# Minibinder mutations against a Clostridium DUF3006 protein

The target is a DUF3006 domain-containing protein from Clostridium. Its site combines acidic strands and loops with a largely hydrophobic stretch along the C-terminal helix and tail.

Target sequence, possibly one domain of the protein: MSLKISHTNIRSKEYKMKKIIVDRIEGHFIVCEDEKENILELKKDDVIGDVKEGDVLVKGKDGKFCLDKALTEKRKKEIEDLMKGMWE

The binder has 69 residues and meets the site with two helices.

Starting design: NHVTLREFRKTLAEFKASKRRLIRALRRYIRNGKPYDPELMKEIDELMPETKQLYREVKRQERILKAQQ

Folding the sequences together gives this model.
């Protein structure tokens, strides 16, 4: 990295680890979608802990996906806000 | 006013399917930073009232079923 502007752009993109969202659970498979709408099928061994539909996962240093609790809660609230008033 | 369990289960299934499609579309919308995507926005605009109407119908049938007991 020879320039801060170049380093910032590259490091920011490289530092943001791939985030995926759980679409559904099908038996032993966890079906996820990435930011480009590509489908990824994970097994329980690929994930730390239990996950459910709508969870946001991030790949950790050990190569396994784990729950990003903060982003999961943020996305849940954003969806709830967009659906405000539908259940009255 | 009469609703069968079969009718209720059918309406409930339609609601759940519509809701799932809506939530999936909203996730894509939020994930991408709420982009200008007219096809996605059209899908959301169609699914919102559909899901709301199905929810209200589920609740209407639920009340009728409870009164039939």
């Amino acid at each position: 990295m020879s320039l801060k502007i170049s380093h910032t752009n590259i490091r920011s993109k490289e530092y943001k680890m791939k985030k995926i969202i759980v679409d559904r659970i099908e038996g032993h498979f966890i079906v996820c979608e990435d930011e480009k709408e590509n489908i990824l099928e994970l097994k329980k061994d690929d994930v730390i802990g239990d996950v459910k539909e709508g969870d946001v996962l991030v790949k950790g240093k050990d190569g396994k996906f784990c729950l990003d609790k903060a982003l999961t809660e943020k996305r849940k609230k954003e969806i709830e806000d967009l659906m405000k008033g539908m259940w009255e | 006013n009469h609703v069968t369990l079969r009718e209720f289960r059918k309406t409930l299934a339609e609601f759940k399917a519509s809701k799932r499609r809506l939530i999936r579309a909203l996730r894509r919308y939020i994930r991408n930073g709420k982009p200008y995507d007219p096809e996605l926005m059209k899908e959301i605009d169609e699914l919102m009232p559909e899901t709301k109407q199905l929810y209200r119908e589920v609740k209407r049938q639920e009340r009728i079923l409870k009164a039939q007991q």

Nothing here is measured: the structures are predictions, and every binding outcome is inferred from them. Each variant is made from the current lead, initially the starting design, and compared with it.

## R28->Y

This variant is predicted to bind far worse. R28, on binder helix 1, lies against target E37 and forms a salt bridge with it. With tyrosine, the binder cannot be placed reliably. Losing the charge pair is a likely cause, though the bulky ring may also fit poorly.

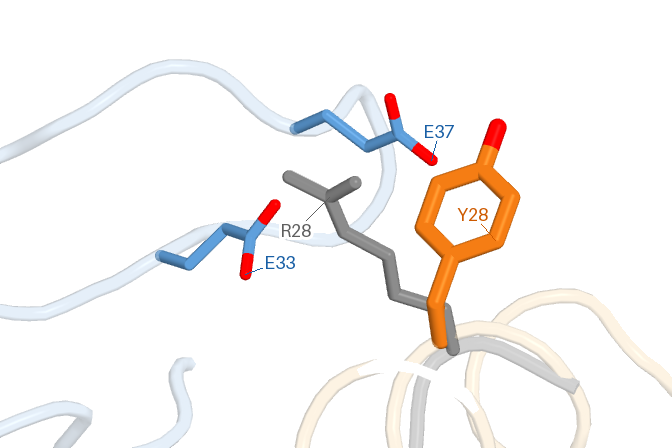
R28->Y overlaid on the earlier pose near target E33 and E37, with the old side chain gray, the new one orange and target residues blue. These views use one predicted model apiece and draw its polar contacts as dashes; a bond that most other predictions lack is treated as absent in the text.

## Y55->F

Predicted binding is about the same. On binder helix 2, Y55 rests against target W87 and hydrogen-bonds to its backbone. Phenylalanine keeps the ring contact without the bond, suggesting that the hydroxyl adds little. The current lead retains Y55.

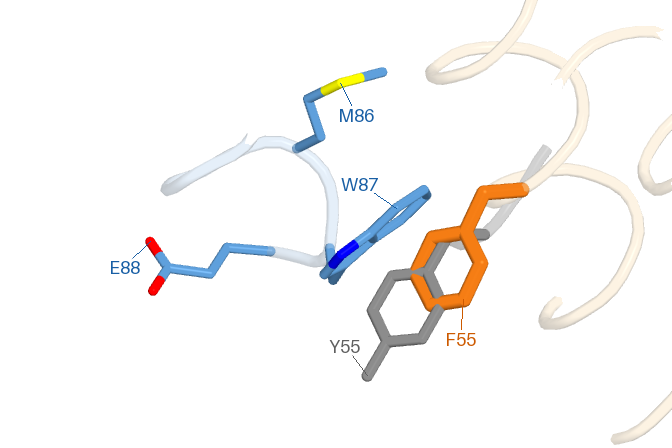
Y55->F beside target M86, W87 and E88.

## T51->F

Phenylalanine here is predicted to make binding much worse. The small T51 on binder helix 2 nestles against target M86 and W87, and the variant has no dependable binding geometry. There is probably too little room for a ring.

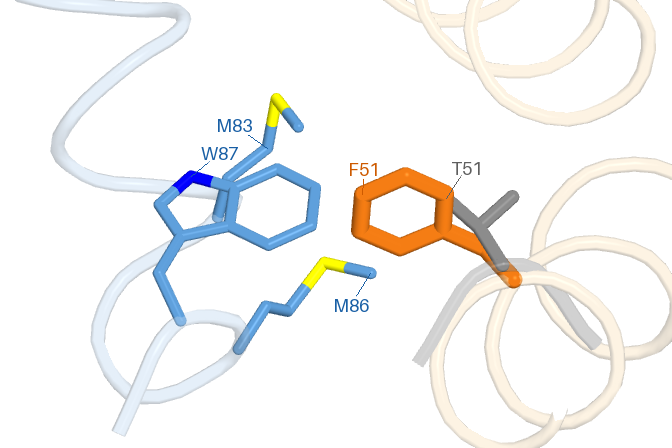
T51->F overlaid on the earlier pose, with target M83, M86 and W87.

## K52->L

The leucine variant is predicted to bind far worse. K52 on binder helix 2 contacts target M86, whereas the mutant yields no convincing complex. Leucine would ordinarily suit a methionine neighbor, so this contact does not explain the loss.

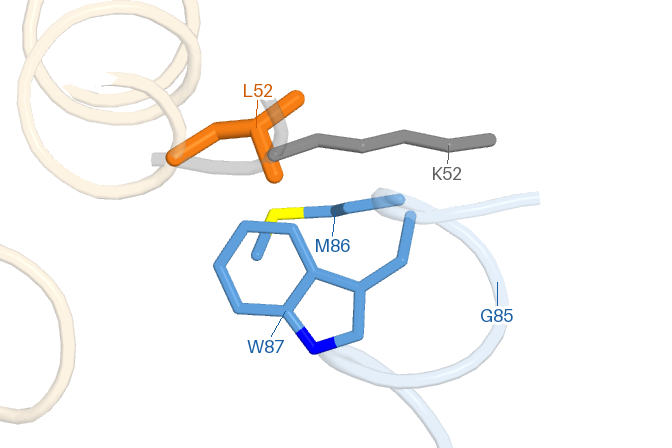
K52->L near target G85, M86 and W87.

## R27->Q

The mutation leaves predicted binding roughly unchanged. R27 on binder helix 1 pairs with target E53, while glutamine lies against target I21 and I79 instead. Binder R20 also loses its salt bridge to target D23. The new packing may offset the lost charge pairs, but the mutation is not kept.

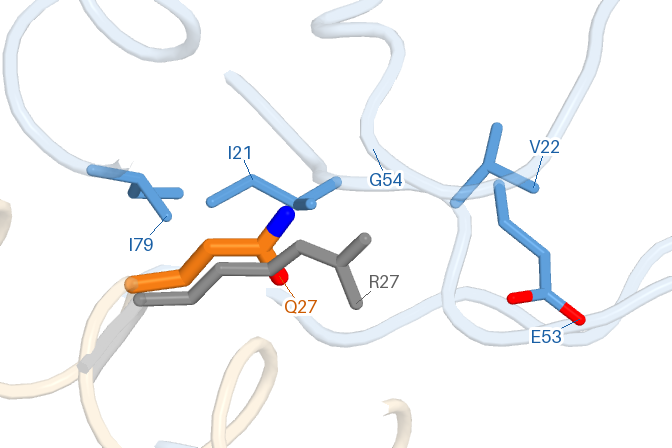
R27->Q among target I21, E53 and I79.

## L26->V

Much worse binding is predicted. L26 on binder helix 1 sits against I79, L82 and M83, the hydrophobic face of the target helix. With valine, the binder's placement becomes uncertain. The shorter, beta-branched side chain probably cannot fill that space, and it also favors helices less.

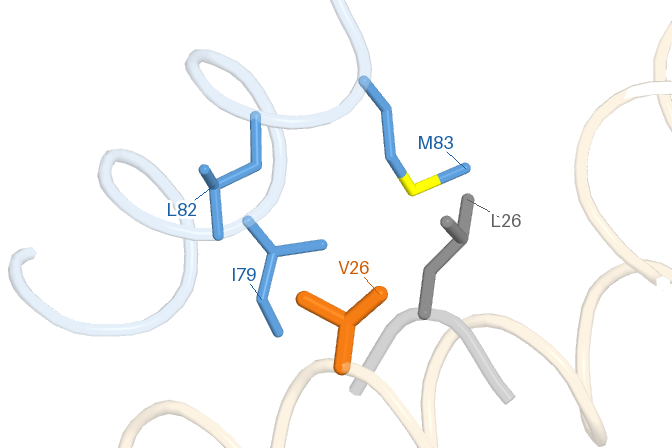
L26->V facing target I79, L82 and M83.

## E57->K

This charge reversal is predicted to bind about as well as the current lead. Neither residue at this position on binder helix 2 has a lasting target contact, which plausibly explains the tolerance. The starting design remains the current lead.

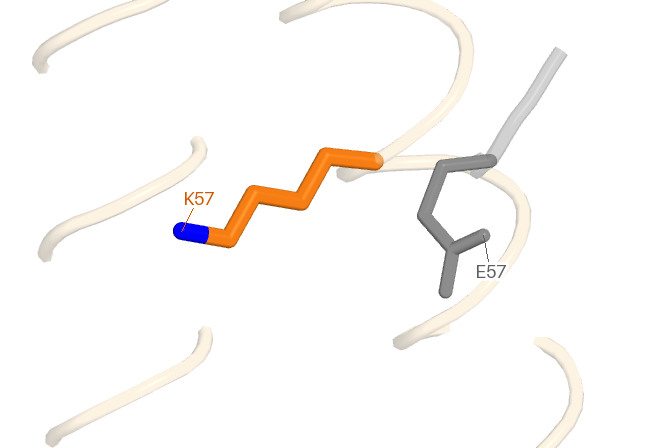
E57->K, with no target residue close enough to draw.

## M48->K

The variant is predicted to bind better and becomes the current lead. M48 on binder helix 2 leans on target M86. Lysine preserves that contact and adds a hydrogen bond to the backbone of target L82. Its long carbon chain and terminal amine seem suited to the end of a helix, where backbone carbonyls are often free.

Elsewhere, binder R27 and R31 gain salt bridges to target D23 and E37 respectively, and binder Y29 meets target L82. Binder R20 loses its pairing with target E53, and the hydrogen bonds from binder R20 and R31 to the target backbone at D23 and D34 disappear. The benefit may therefore involve a wider adjustment.

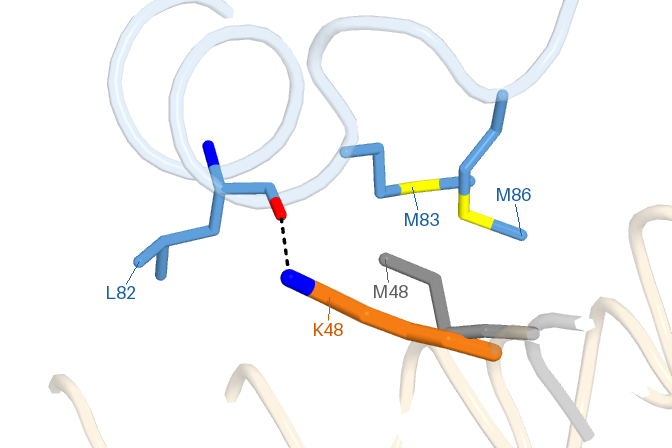
M48->K beside target L82, M83 and M86.

## P49->A

Alanine is predicted to improve binding, and it joins K48 in the current lead. Neither residue touches the target consistently, and the only added contact is between binder R20 and target R24. Proline disrupts helical hydrogen bonding, so alanine may steady binder helix 2 beside K48, although the contacts do not establish this.

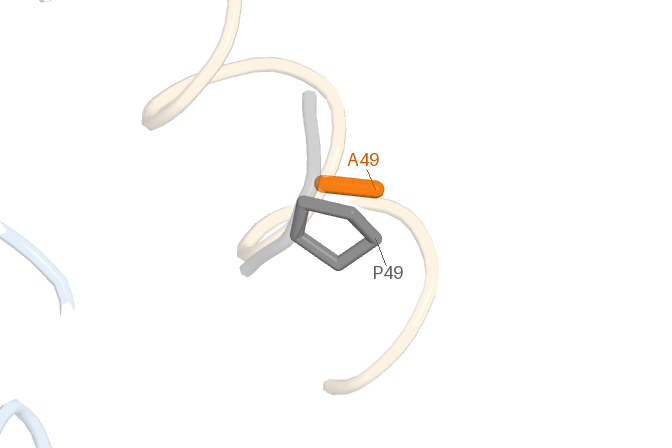
P49->A, with no target residue within drawing range.

## I30->E

With glutamate, the design is predicted to bind far worse. I30 on binder helix 1 fits against target E78, I79 and L82. Glutamate gives up that packing and brings a negative charge close to E78, while binder R27 loses its bridge to target D23. Repulsion and lost hydrophobic contact probably both contribute.

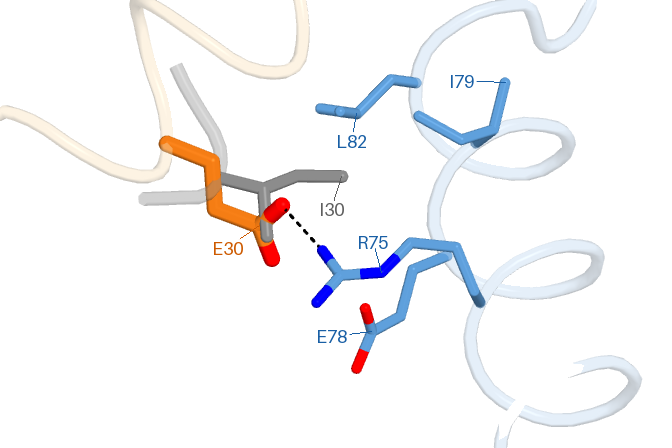
I30->E against target R75, E78, I79 and L82.

## K19->W/I23->V/L26->V/K48->M

Together these mutations are predicted to make binding much worse. In the current lead, binder K19 contacts target M83 and W87, and binder I23 grazes target I79 and M83. Binder L26 covers the target's hydrophobic helix face, and binder K48 bonds to its backbone at L82. No reliable complex emerges for the variant.

L26->V is damaging alone in the starting design, and K48->M undoes an earlier gain. Both are plausible contributors, but the effects of the four mutations cannot be separated here.

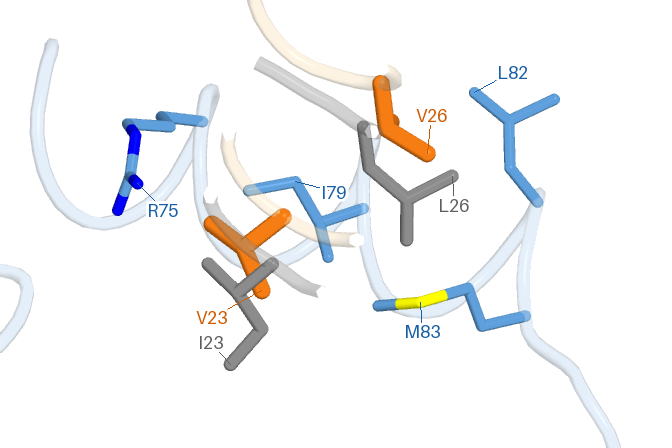
L26->V and I23->V near target R75, I79, L82 and M83.

## K19->R

Little changes in predicted binding. Lysine on binder helix 1 lies along target M83 and W87, whereas arginine forms a salt bridge with target E53. One interaction appears to compensate for the other, and K19 stays.

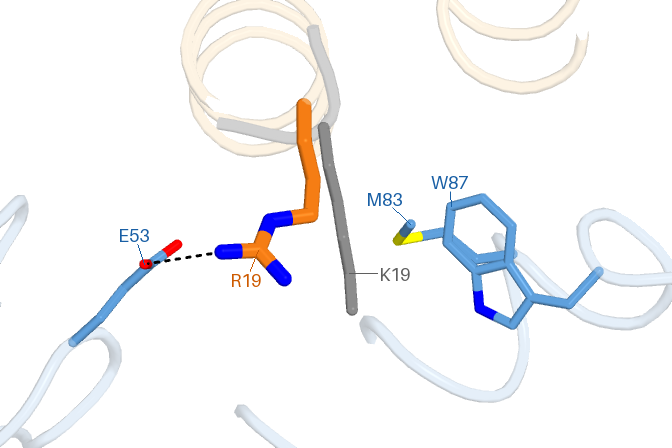
K19->R with target E53, M83 and W87.

## F15->N/L22->S/Y29->F/R31->Q

This combination is predicted to bind far worse. All four positions lie on binder helix 1. Beforehand, F15 contacts target W87, L22 meets target M83 and M86, and Y29 touches target L82. Binder R31 pairs with target E33 and E37 and hydrogen-bonds to the target backbone at D34 and E35.

The variant has no trustworthy docked arrangement. Making two hydrophobic residues small and polar could explain this, as could removing a positive charge, but no single mutation can be blamed.

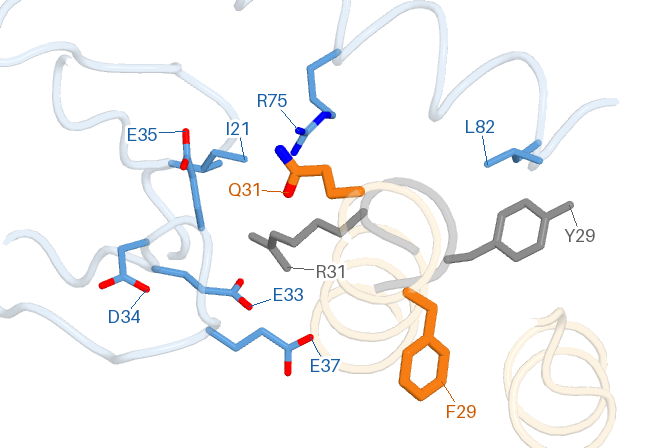
R31->Q and Y29->F overlaid on the earlier pose, near target E33, D34, E35, E37 and L82.

## K52->G

The glycine variant is predicted to bind about equally well and is not carried forward. In the current lead, K52 only brushes target G85, M86 and E88, and glycine retains a faint contact with M86. The side chain seems dispensable in this background, so the earlier leucine result is hard to attribute simply to lost charge.

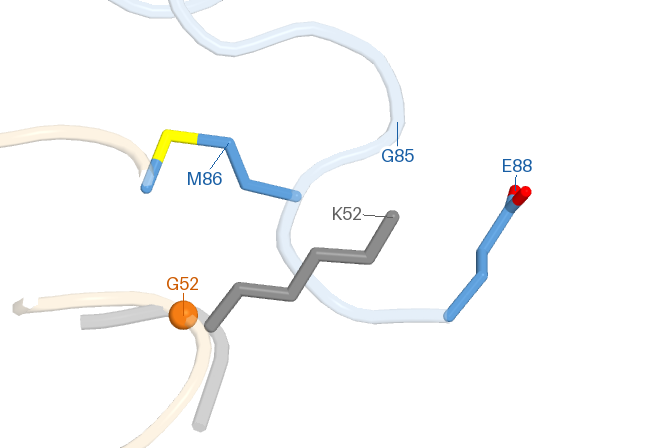
K52->G near target G85, M86 and E88.

## F15->Y

Tyrosine is predicted to make binding worse, so F15 stays. Both rings rest on target W87, leaving the difference unexplained by the contacts. One possibility is that the added hydroxyl sits poorly in nonpolar surroundings.

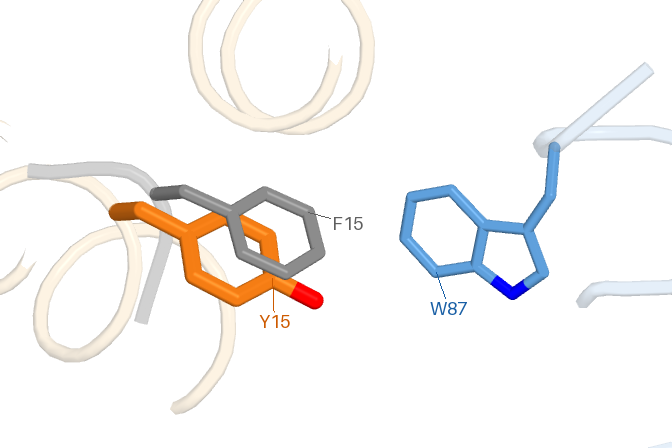
F15->Y against target W87.

## H2->Y/R21->K/K34->M/K52->Q

This variant is predicted to bind better, and all four mutations enter the current lead. Binder positions 2, in a loop, and 21, on helix 1, make no persistent target contact before or after. In a binder loop, M34 lightly touches target E78 and L82, where lysine has no regular contact. Binder Q52 settles against target M86, which K52 only skims. Closer packing at these edges may help, but no variant isolates any of the four mutations.

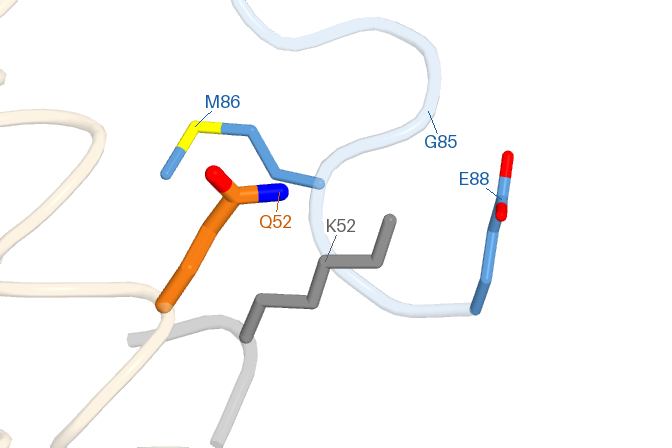
K52->Q beside target G85, M86 and E88.

## H2->Y/R21->K/K34->M/M48->K/P49->A/K52->Q

The best design overall carries these six mutations. It is predicted to bind far better than the starting design, with a confidently modelled interface.

Final sequence: NYVTLREFRKTLAEFKASKRKLIRALRRYIRNGMPYDPELMKEIDELKAETQQLYREVKRQERILKAQQ

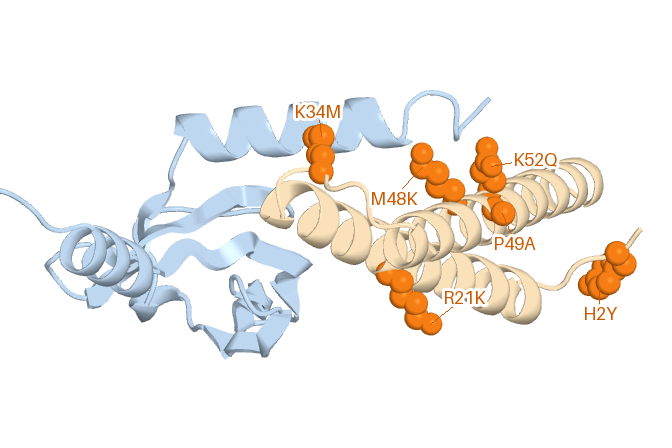
The final complex, with the target pale blue, the binder pale orange and side chains that differ from the start as orange spheres.

## What the target wants from a binder

The predictions favor hydrophobic coverage of the target helix and tail. Binder L26 and I30 cover the face around target I79 and L82, supported by binder L22 and Y29. Target W87 is met by binder F15, the long side chain of K19, a compact T51 and an aromatic ring at position 55.

Opposite the acidic patch, they favor positive charge: binder R20, R24, R27, R28 and R31 collectively pair with target D23, E33 and E37, although binder position 27 also accepts glutamine. On binder helix 2, lysine at 48 combines packing with a backbone hydrogen bond, and alanine is preferred to proline at 49.

The predictions argue against shortening binder L26, placing an acid at 30, adding a large ring at 51, using tyrosine at 15 or 28, or putting leucine at 52.